# Design review: a minibinder against a DUF5675 domain-containing protein

The target was a DUF5675 domain-containing protein.

Target sequence: MELVVLRYNLQNDSTNGMLLQKTSMGYDFLCYTLEDEYRATKVKGETMIPYGCYEIKLRKEGGFHNKYSKRFSDIHDGMLHIVNVPNFEYVLIHCGNTDEHTAGCLLVGDNQENNGLISNGFIGKSSQAYKRIYPPILNALQKEEKVFIEYIHIDSFTNN

Starting binder sequence: MPPIRVYLAKNEEEFIFYVLLPAKEAESLTIEKLGESYAVIFYYRDGSKAIVIVNKKLVEKNIELLERLR

A model of the two together, with the target as the first chain:
Amino acid sequence: MELVVLRYNLQNDSTNGMLLQKTSMGYDFLCYTLEDEYRATKVKGETMIPYGCYEIKLRKEGGFHNKYSKRFSDIHDGMLHIVNVPNFEYVLIHCGNTDEHTAGCLLVGDNQENNGLISNGFIGKSSQAYKRIYPPILNALQKEEKVFIEYIHIDSFTNN
Amino acid sequence: MPPIRVYLAKNEEEFIFYVLLPAKEAESLTIEKLGESYAVIFYYRDGSKAIVIVNKKLVEKNIELLERLR
């Protein structure tokens, strides 16, 4: 399974994107994404994770795992962990809008009201999007299929 | 949620190809700016969409074609 985060709007405090799944002749749109700018103590520079291709694995421990085991008990079998991100730990795909403090994490949603016109990025219908996109990814991982996620900028693809 | 297909056009040949395929069946289209790129969004009667992402120069060069498809 090959996923793409297509970043189309980089702001000082947020990054808007699209989560896509690569197909034989294009991409399926899965949902919108938001990456919050969160600074861990002693972190200098950018808050979004570096461009690149990372593997997703299941993480069956930690605070988010315990919370989602209750909140999404009908579907949950581990957090979607983006692994081996340089200088980042515990990069997760999860629900939220702008209220959750997660450096480098990927928020998902079906409503994106901020295209850079208001000061803080906001992503809505996050639980709805998460409940839709999570089961297919979980199923792939449970079948021991490798899942990759590539972060790219929209203009790096179209700018020639 | 109805299906949404996304195409990333690297050049004019791909752009023309991706635009003409959806246009046969689409009810309407809109053109939206995404960063320095543009999204040509085709809307279908069943609520599904096709989105062609392309650079500004190719949109401007082909604006008459896009207006005819609108």
């Amino acid at each position: 399974m090959e996923l793409v985060v297509l970043r189309y709007n980089l702001q000082n405090d947020s990054t808007n994107g699209m989560l896509l799944q690569k197909t034989s002749m294009g991409y399926d749109f899965l949902c919108y994404t938001l990456e919050d700018e969160y600074r861990a103590t002693k972190v200098k520079g950018e808050t979004m994770i570096p461009y690149g291709c990372y593997e997703i694995k299941l993480r069956k421990e930690g605070g988010f795992h315990n919370k989602y085991s209750k909140r999404f008990s009908d579907i949950h079998d581990g957090m979607l962990h983006i692994v081996n991100v340089p200088n980042f730990e515990y990069v997760l795909i999860h629900c939220g809008n702008t209220d959750e403090h997660t450096a480098g994490c990927l928020l998902v949603g079906d409503n994106q009201e901020n295209n850079g016109l208001i000061s803080n990025g906001f992503i809505g219908k996050s639980s709805q999007a998460y409940k839709r996109i999570y089961p297919p990814i979980l199923n792939a991982l449970q079948k021991e299929e490798k899942v990759f996620i590539e972060y790219i900028h929209i203009d790096s693809f179209t700018n020639n | 949620m109805p299906p949404i297909r996304v195409y990333l056009a690297k050049n004019e040949e791909e752009f023309i190809f991706y635009v003409l395929l959806p246009a046969k069946e689409a009810e309407s289209l809109t053109i939206e700016k995404l960063g320095e790129s543009y999204a040509v969004i085709f809307y279908y009667r069943d609520g599904s969409k096709a989105i062609v992402i392309v650079n500004k120069k190719l949109v401007e060069k082909n604006i008459e074609l896009l207006e005819r498809l609108r």

Every structure and every change in binding described here was predicted by computation, and none was measured.

## L34F

Due to L34F, the predicted interaction was severely undermined, and the starting design remained the parent sequence, the best design so far. Binder Leu34, on the second strand, had rested against target Tyr8, Met18 and Ile154, whereas phenylalanine reached only Tyr8. Both side chains are hydrophobic, so the rigid, bulky ring may have been the wrong shape for this patch.

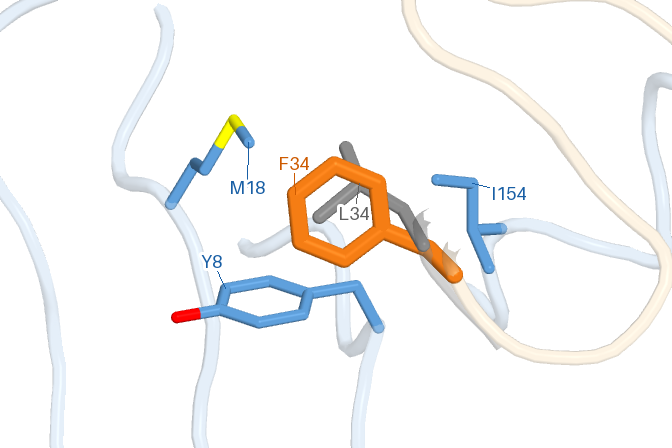
L34F, with the old side chain in gray, the new one in orange, and target Tyr8, Met18 and Ile154 in blue. Here and below, any dashes link polar atoms that lie close in one sampled model; only those that persist from model to model count as bonds in the text.

## L34K and E36K

The mutant carrying L34K and E36K was no different from the parent sequence in predicted binding, and was not kept. Binder Lys36 preserved the glutamate's backbone hydrogen bond and packing with target Asp155. Binder Lys34 touched only target Tyr8, just as phenylalanine had, so lost contacts alone could not readily explain the L34F result. Lysine's flexibility may have been easier to accommodate, or a positive charge near Asp155 may have offset a loss.

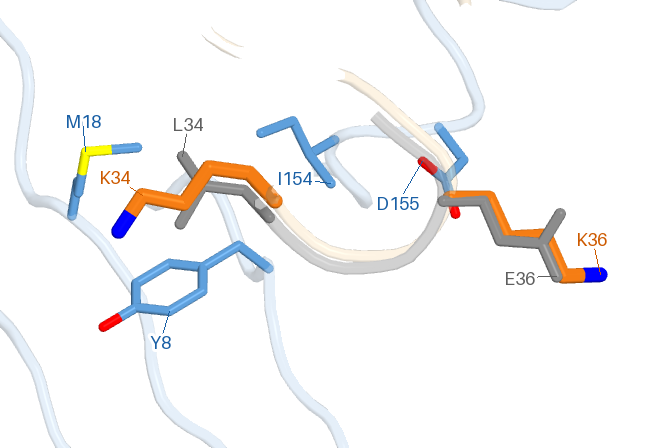
L34K and E36K beside target Tyr8, Met18, Ile154 and Asp155.

## I4V

The modelled grip of the I4V mutant on the target loosened sharply, and the substitution was dropped. Binder Ile4, on the first strand, had paired backbone to backbone with target Phe29 and packed against it. With valine, the binder could not be placed reliably. Isoleucine's extra carbon may have supported the strand pairing, though no dependable structure confirmed this.

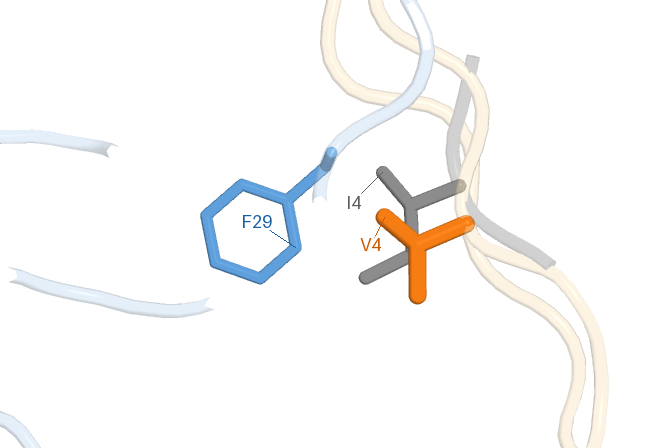
I4V beside target Phe29.

## K10Y and E36D

With K10Y and E36D, predicted engagement with the target faded greatly, so the parent sequence stood. Both positions lay in binder loops, where Lys10 had leaned on target Phe157 and Glu36 had bonded through its backbone to target Asp155. The mutant yielded no trustworthy binding arrangement, and the loss could not be assigned to either substitution.

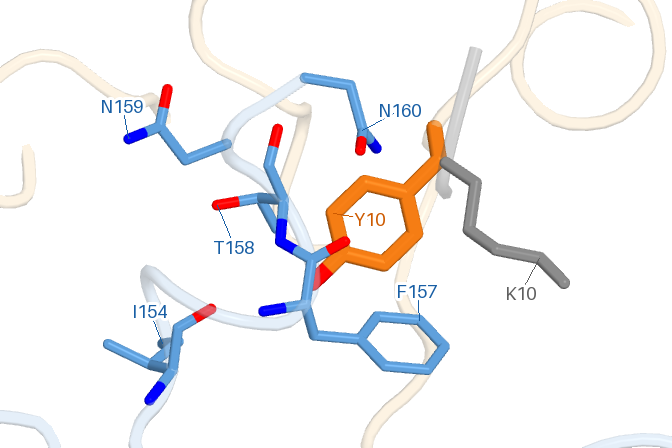
K10Y laid onto the parent sequence's pose, with target Ile154, Phe157, Thr158, Asn159 and Asn160.

## R5W and L34Y

Due to R5W and L34Y, the computed interaction was badly undermined, and neither was retained. Binder Arg5, on the first strand, had formed a salt bridge with target Asp28, while binder Leu34 had covered the patch around target Tyr8. The mutant's placement was uncertain. Tryptophan cannot form a salt bridge, and tyrosine put a ring back at position 34, so either could have contributed.

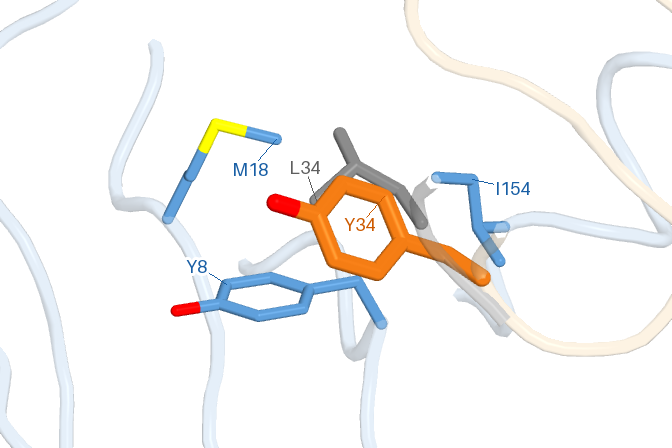
L34Y beside target Tyr8, Met18 and Ile154.

## V19A and L29Y

The mutant combining V19A and L29Y was predicted to be a weaker binder than the parent sequence, and was set aside. Binder position 19 lay in the first helix and position 29 on the second strand, and neither touched the target consistently before or after. The contacts did not explain the decline, although an effect on the binder's own fold was possible.

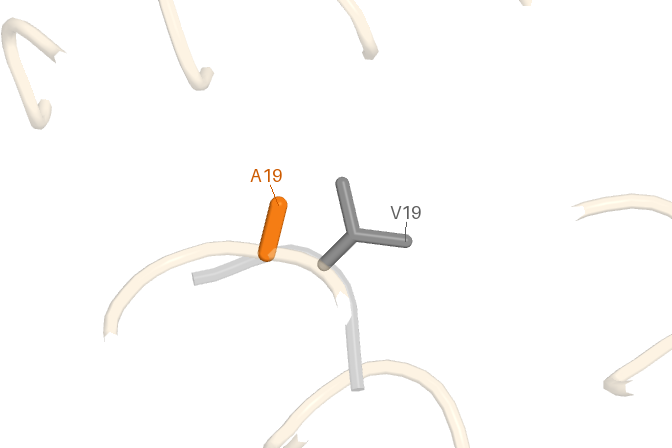
V19A, with no target residue near enough to be drawn.

## G35E

The predicted grip of the G35E mutant loosened drastically, and glycine stayed. Binder Gly35 sat in a loop that only grazed target Tyr8 and Asp155. With glutamate there, no reliable pose emerged. A long acidic side chain might have crowded Tyr8 or been repelled by Asp155.

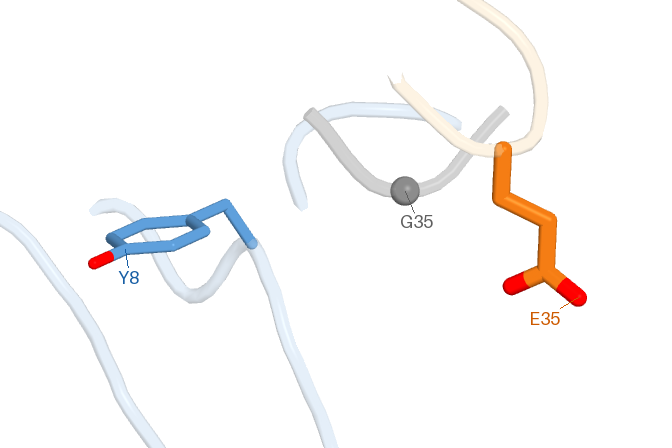
G35E laid onto the parent sequence's pose, with target Tyr8.

## E13K and G35S

With E13K and G35S, modelled engagement with the target intensified, and this mutant became the parent sequence. Binder Ser35 made a hydrogen bond to target Asp155 that glycine had lacked, and nearby binder Ser37 gained packing against target Thr158. Position 13, in the binder's first helix, had no lasting target contact as either residue.

A small hydroxyl side chain suits a neighbouring carboxylate, which would fit the contrast with G35E. Serine was therefore the more plausible contributor, but the two substitutions were never separated.

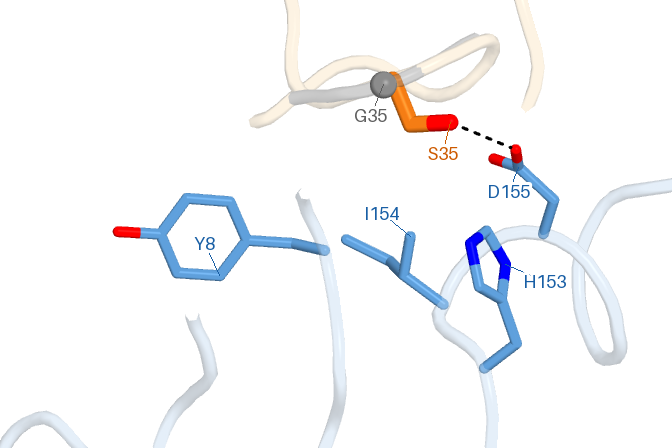
G35S among target Tyr8, His153, Ile154 and Asp155.

## V6Y

Due to V6Y, the predicted interaction was heavily undermined, and the substitution was discarded. Binder Val6, on the first strand, had sat against target Leu20 while its backbone paired with that of target Tyr27. The mutant could not be positioned with confidence. Tyrosine may have been too large to fit while the two strands stayed within hydrogen-bonding distance.

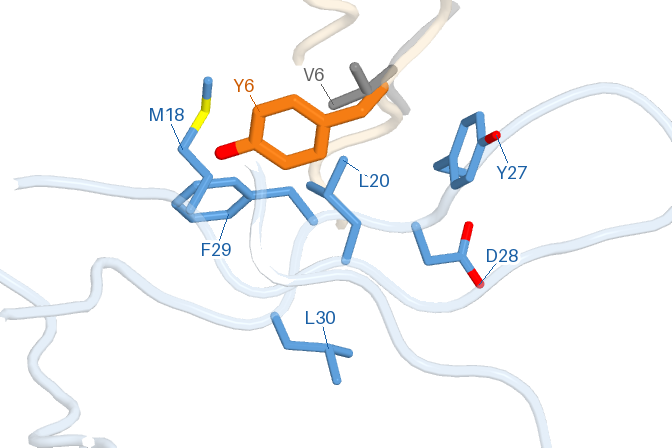
V6Y laid onto the parent sequence's pose, with target Met18, Leu20, Tyr27, Asp28, Phe29 and Leu30.

## L34I

The L34I mutant was computed to be a stronger binder than the parent sequence, and replaced it. By this stage binder Leu34 contacted target Tyr8 and Ile154, and isoleucine kept the same partners, while binder Ser37 lost its packing against Ile154. These contacts did not account for the gain. Isoleucine branches close to the backbone and generally favors strands, so it may have steadied the second strand without adding bulk.

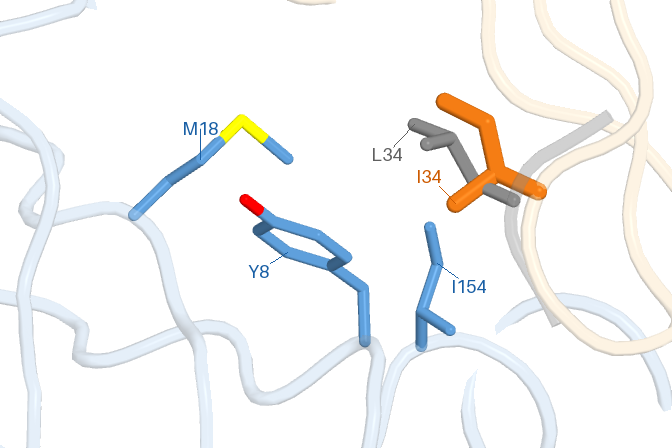
L34I beside target Tyr8, Met18 and Ile154.

## V6M and I34Y

With V6M and I34Y, the binder's modelled grip loosened greatly, and the parent sequence was retained. Binder Met6 kept valine's contacts and added packing against target Tyr27. Binder Tyr34 reached target Met18 as well as Tyr8 and Ile154, and binder Ile51 newly met target Phe29.

However, binder Met1 left Phe29, and binder Tyr7 came away from target Met25 and Gly26. The larger side chains may have gained local contacts at the expense of the first strand's overall fit, though their separate effects were unknown.

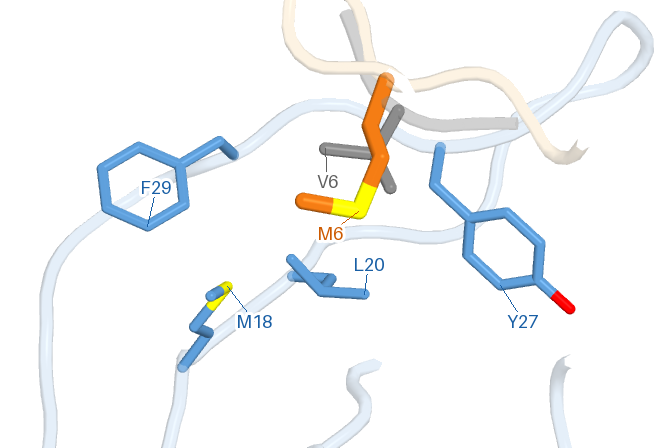
V6M among target Met18, Leu20, Tyr27 and Phe29.

## R5N and I34V

With R5N and I34V, predicted engagement faded, and neither substitution was carried forward. Binder Asn5 lost the salt bridge to target Asp28 and merely brushed that residue and Tyr27. Binder Val34 still met target Tyr8 and Ile154.

Elsewhere, binder Leu8 and Lys10 gave up contact with target Tyr27 and Phe157, respectively, and both picked up target Thr158, against which binder Ser37 no longer packed. Binder Tyr18 gained a hydrogen bond to the backbone of target Met25. The missing salt bridge was a plausible cause of the decline, but the smaller valine could not be excluded.

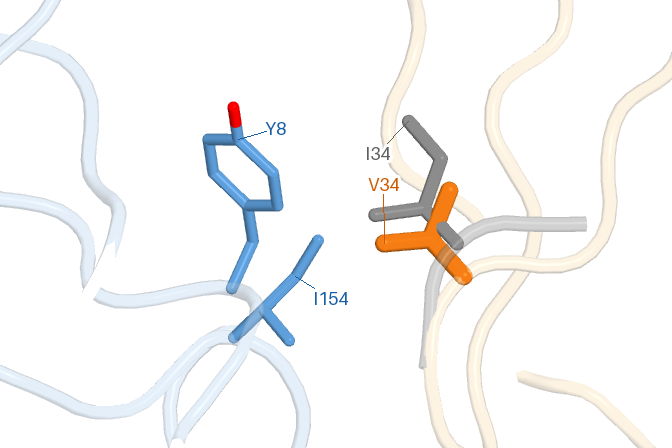
I34V beside target Tyr8 and Ile154.

## L21M

L21M left the computed interaction essentially undisturbed, and was not adopted. Leucine and methionine at this position in the binder's first helix both lay against target Met25, suggesting that either hydrophobic side chain sufficed. Binder Met1 lost its contact with target Phe29 at no evident cost.

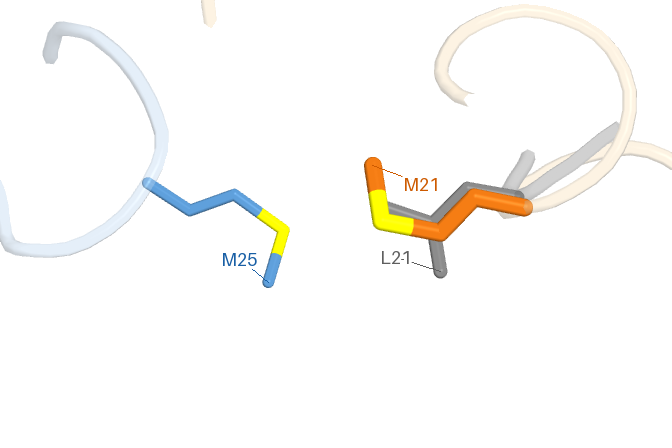
L21M beside target Met25.

## R5K and P22G

The mutant carrying R5K and P22G was predicted to be a stronger binder than the parent sequence, and both substitutions were carried forward. Binder Lys5 preserved the salt bridge to target Asp28. It also hydrogen-bonded to target Thr23 and the backbone of Met25, and lay along Gly26 and Tyr27. Lysine's compact charged tip may have fitted this target loop better than arginine's broad one.

Binder position 22 made no persistent target contact before or after. Removing a proline could still have altered the first helix, so the gain belonged to the pair.

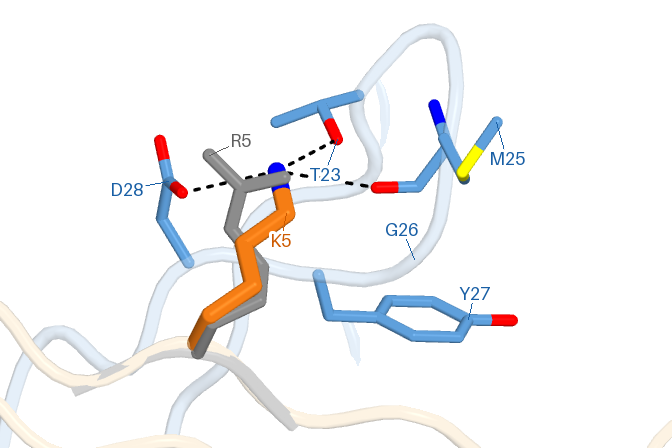
R5K among target Thr23, Met25, Gly26, Tyr27 and Asp28.

## I4T and S37P

With I4T and S37P, the predicted grip loosened severely, and the mutant was dropped. Binder Thr4 retained the backbone pairing and packing with target Phe29, although binder Met1 lost touch with that residue. On the third strand, binder Ser37 had hydrogen-bonded to target Asp155 and Thr158, whereas proline only rested against target Ile154 and Asp155. Proline has neither a hydroxyl nor a backbone amide hydrogen, which probably mattered, but the more polar Thr4 may have shared responsibility.

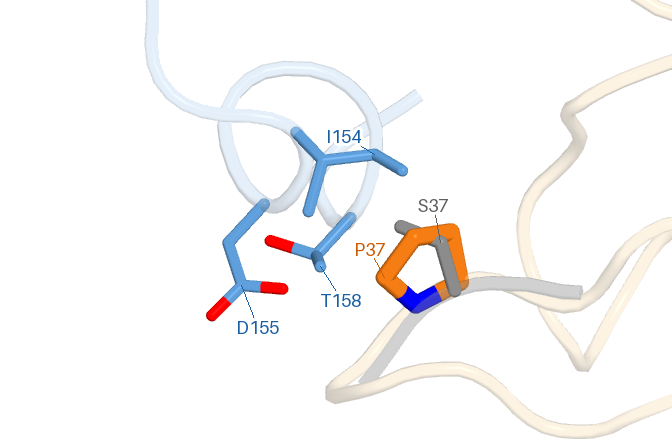
S37P beside target Ile154, Asp155 and Thr158.

## K5E

The K5E mutant's modelled engagement with the target faded, so lysine stayed. Binder Glu5 lost the salt bridge, hydrogen bonds and packing that lysine had made, and placed a negative charge near target Asp28. As a lone substitution, it gave the clearest indication that this site preferred a positive side chain.

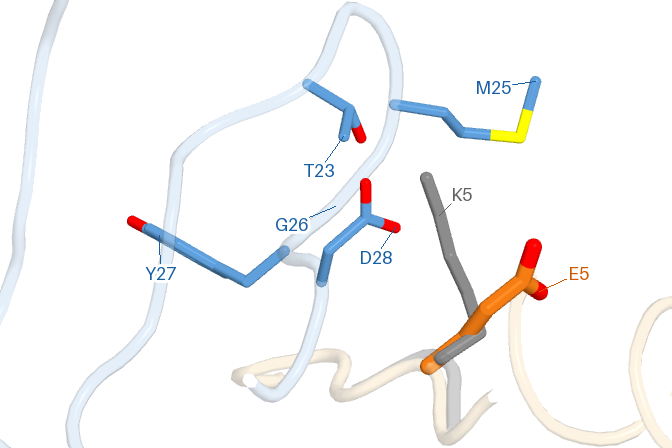
K5E among target Thr23, Met25, Gly26, Tyr27 and Asp28.

## L8I and E36Y

L8I and E36Y left the predicted interaction largely undisturbed, and the parent sequence stood. Binder Ile8, on the first strand, met target Tyr27 and Phe157 as leucine had. Binder Tyr36 kept the contacts with target Asp155 and added a backbone hydrogen bond to target Asn160. Bonding through the backbone may explain why position 36 could accept such a different side chain.

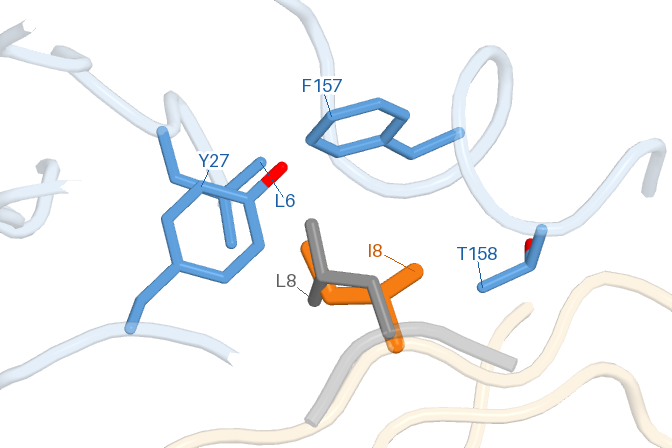
L8I among target Leu6, Tyr27, Phe157 and Thr158.

## R5K, E13K, P22G, L34I and G35S together

The best design overall carried these five substitutions. It was predicted to bind far better than the starting design, and its interface was modelled with confidence.

Final binder sequence: MPPIKVYLAKNEKEFIFYVLLGAKEAESLTIEKISESYAVIFYYRDGSKAIVIVNKKLVEKNIELLERLR

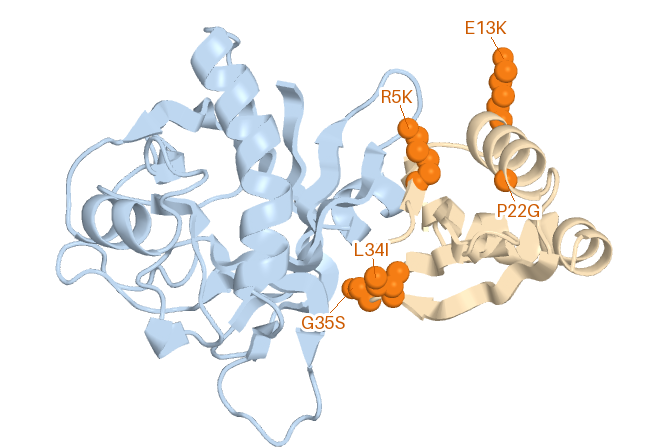
The whole final complex, with the target in pale blue, the binder in pale orange, and side chains that differ from the start as orange spheres.

## What the predictions favored

The predictions favored a first strand paired through the backbones of binder Ile4 and Val6 with target Phe29 and Tyr27. Position 4 did best as isoleucine and position 6 as a compact valine against target Leu20. Position 5 suited a positive side chain, with lysine reaching both target Asp28 and the adjacent loop. Binder Tyr7 and Phe17 covered target Met25, while an aliphatic residue at binder position 8 joined Lys10 against target Phe157.

Around target Tyr8 and Ile154, the models preferred isoleucine at binder position 34, with binder Ile53 also touching Ile154. Small hydrogen-bond donors, binder Ser35 and Ser37, suited target Asp155, and binder Ser37 and Asn55 held target Thr158. Binder positions 21 and 36 appeared more permissive.

The single substitutions argued against shortening binder Ile4, placing an aromatic ring at position 6 or 34, and putting glutamate at position 5 or 35, each near a target aspartate. With less certainty, the paired substitutions also argued against an uncharged residue at position 5, methionine at position 6 and proline at position 37.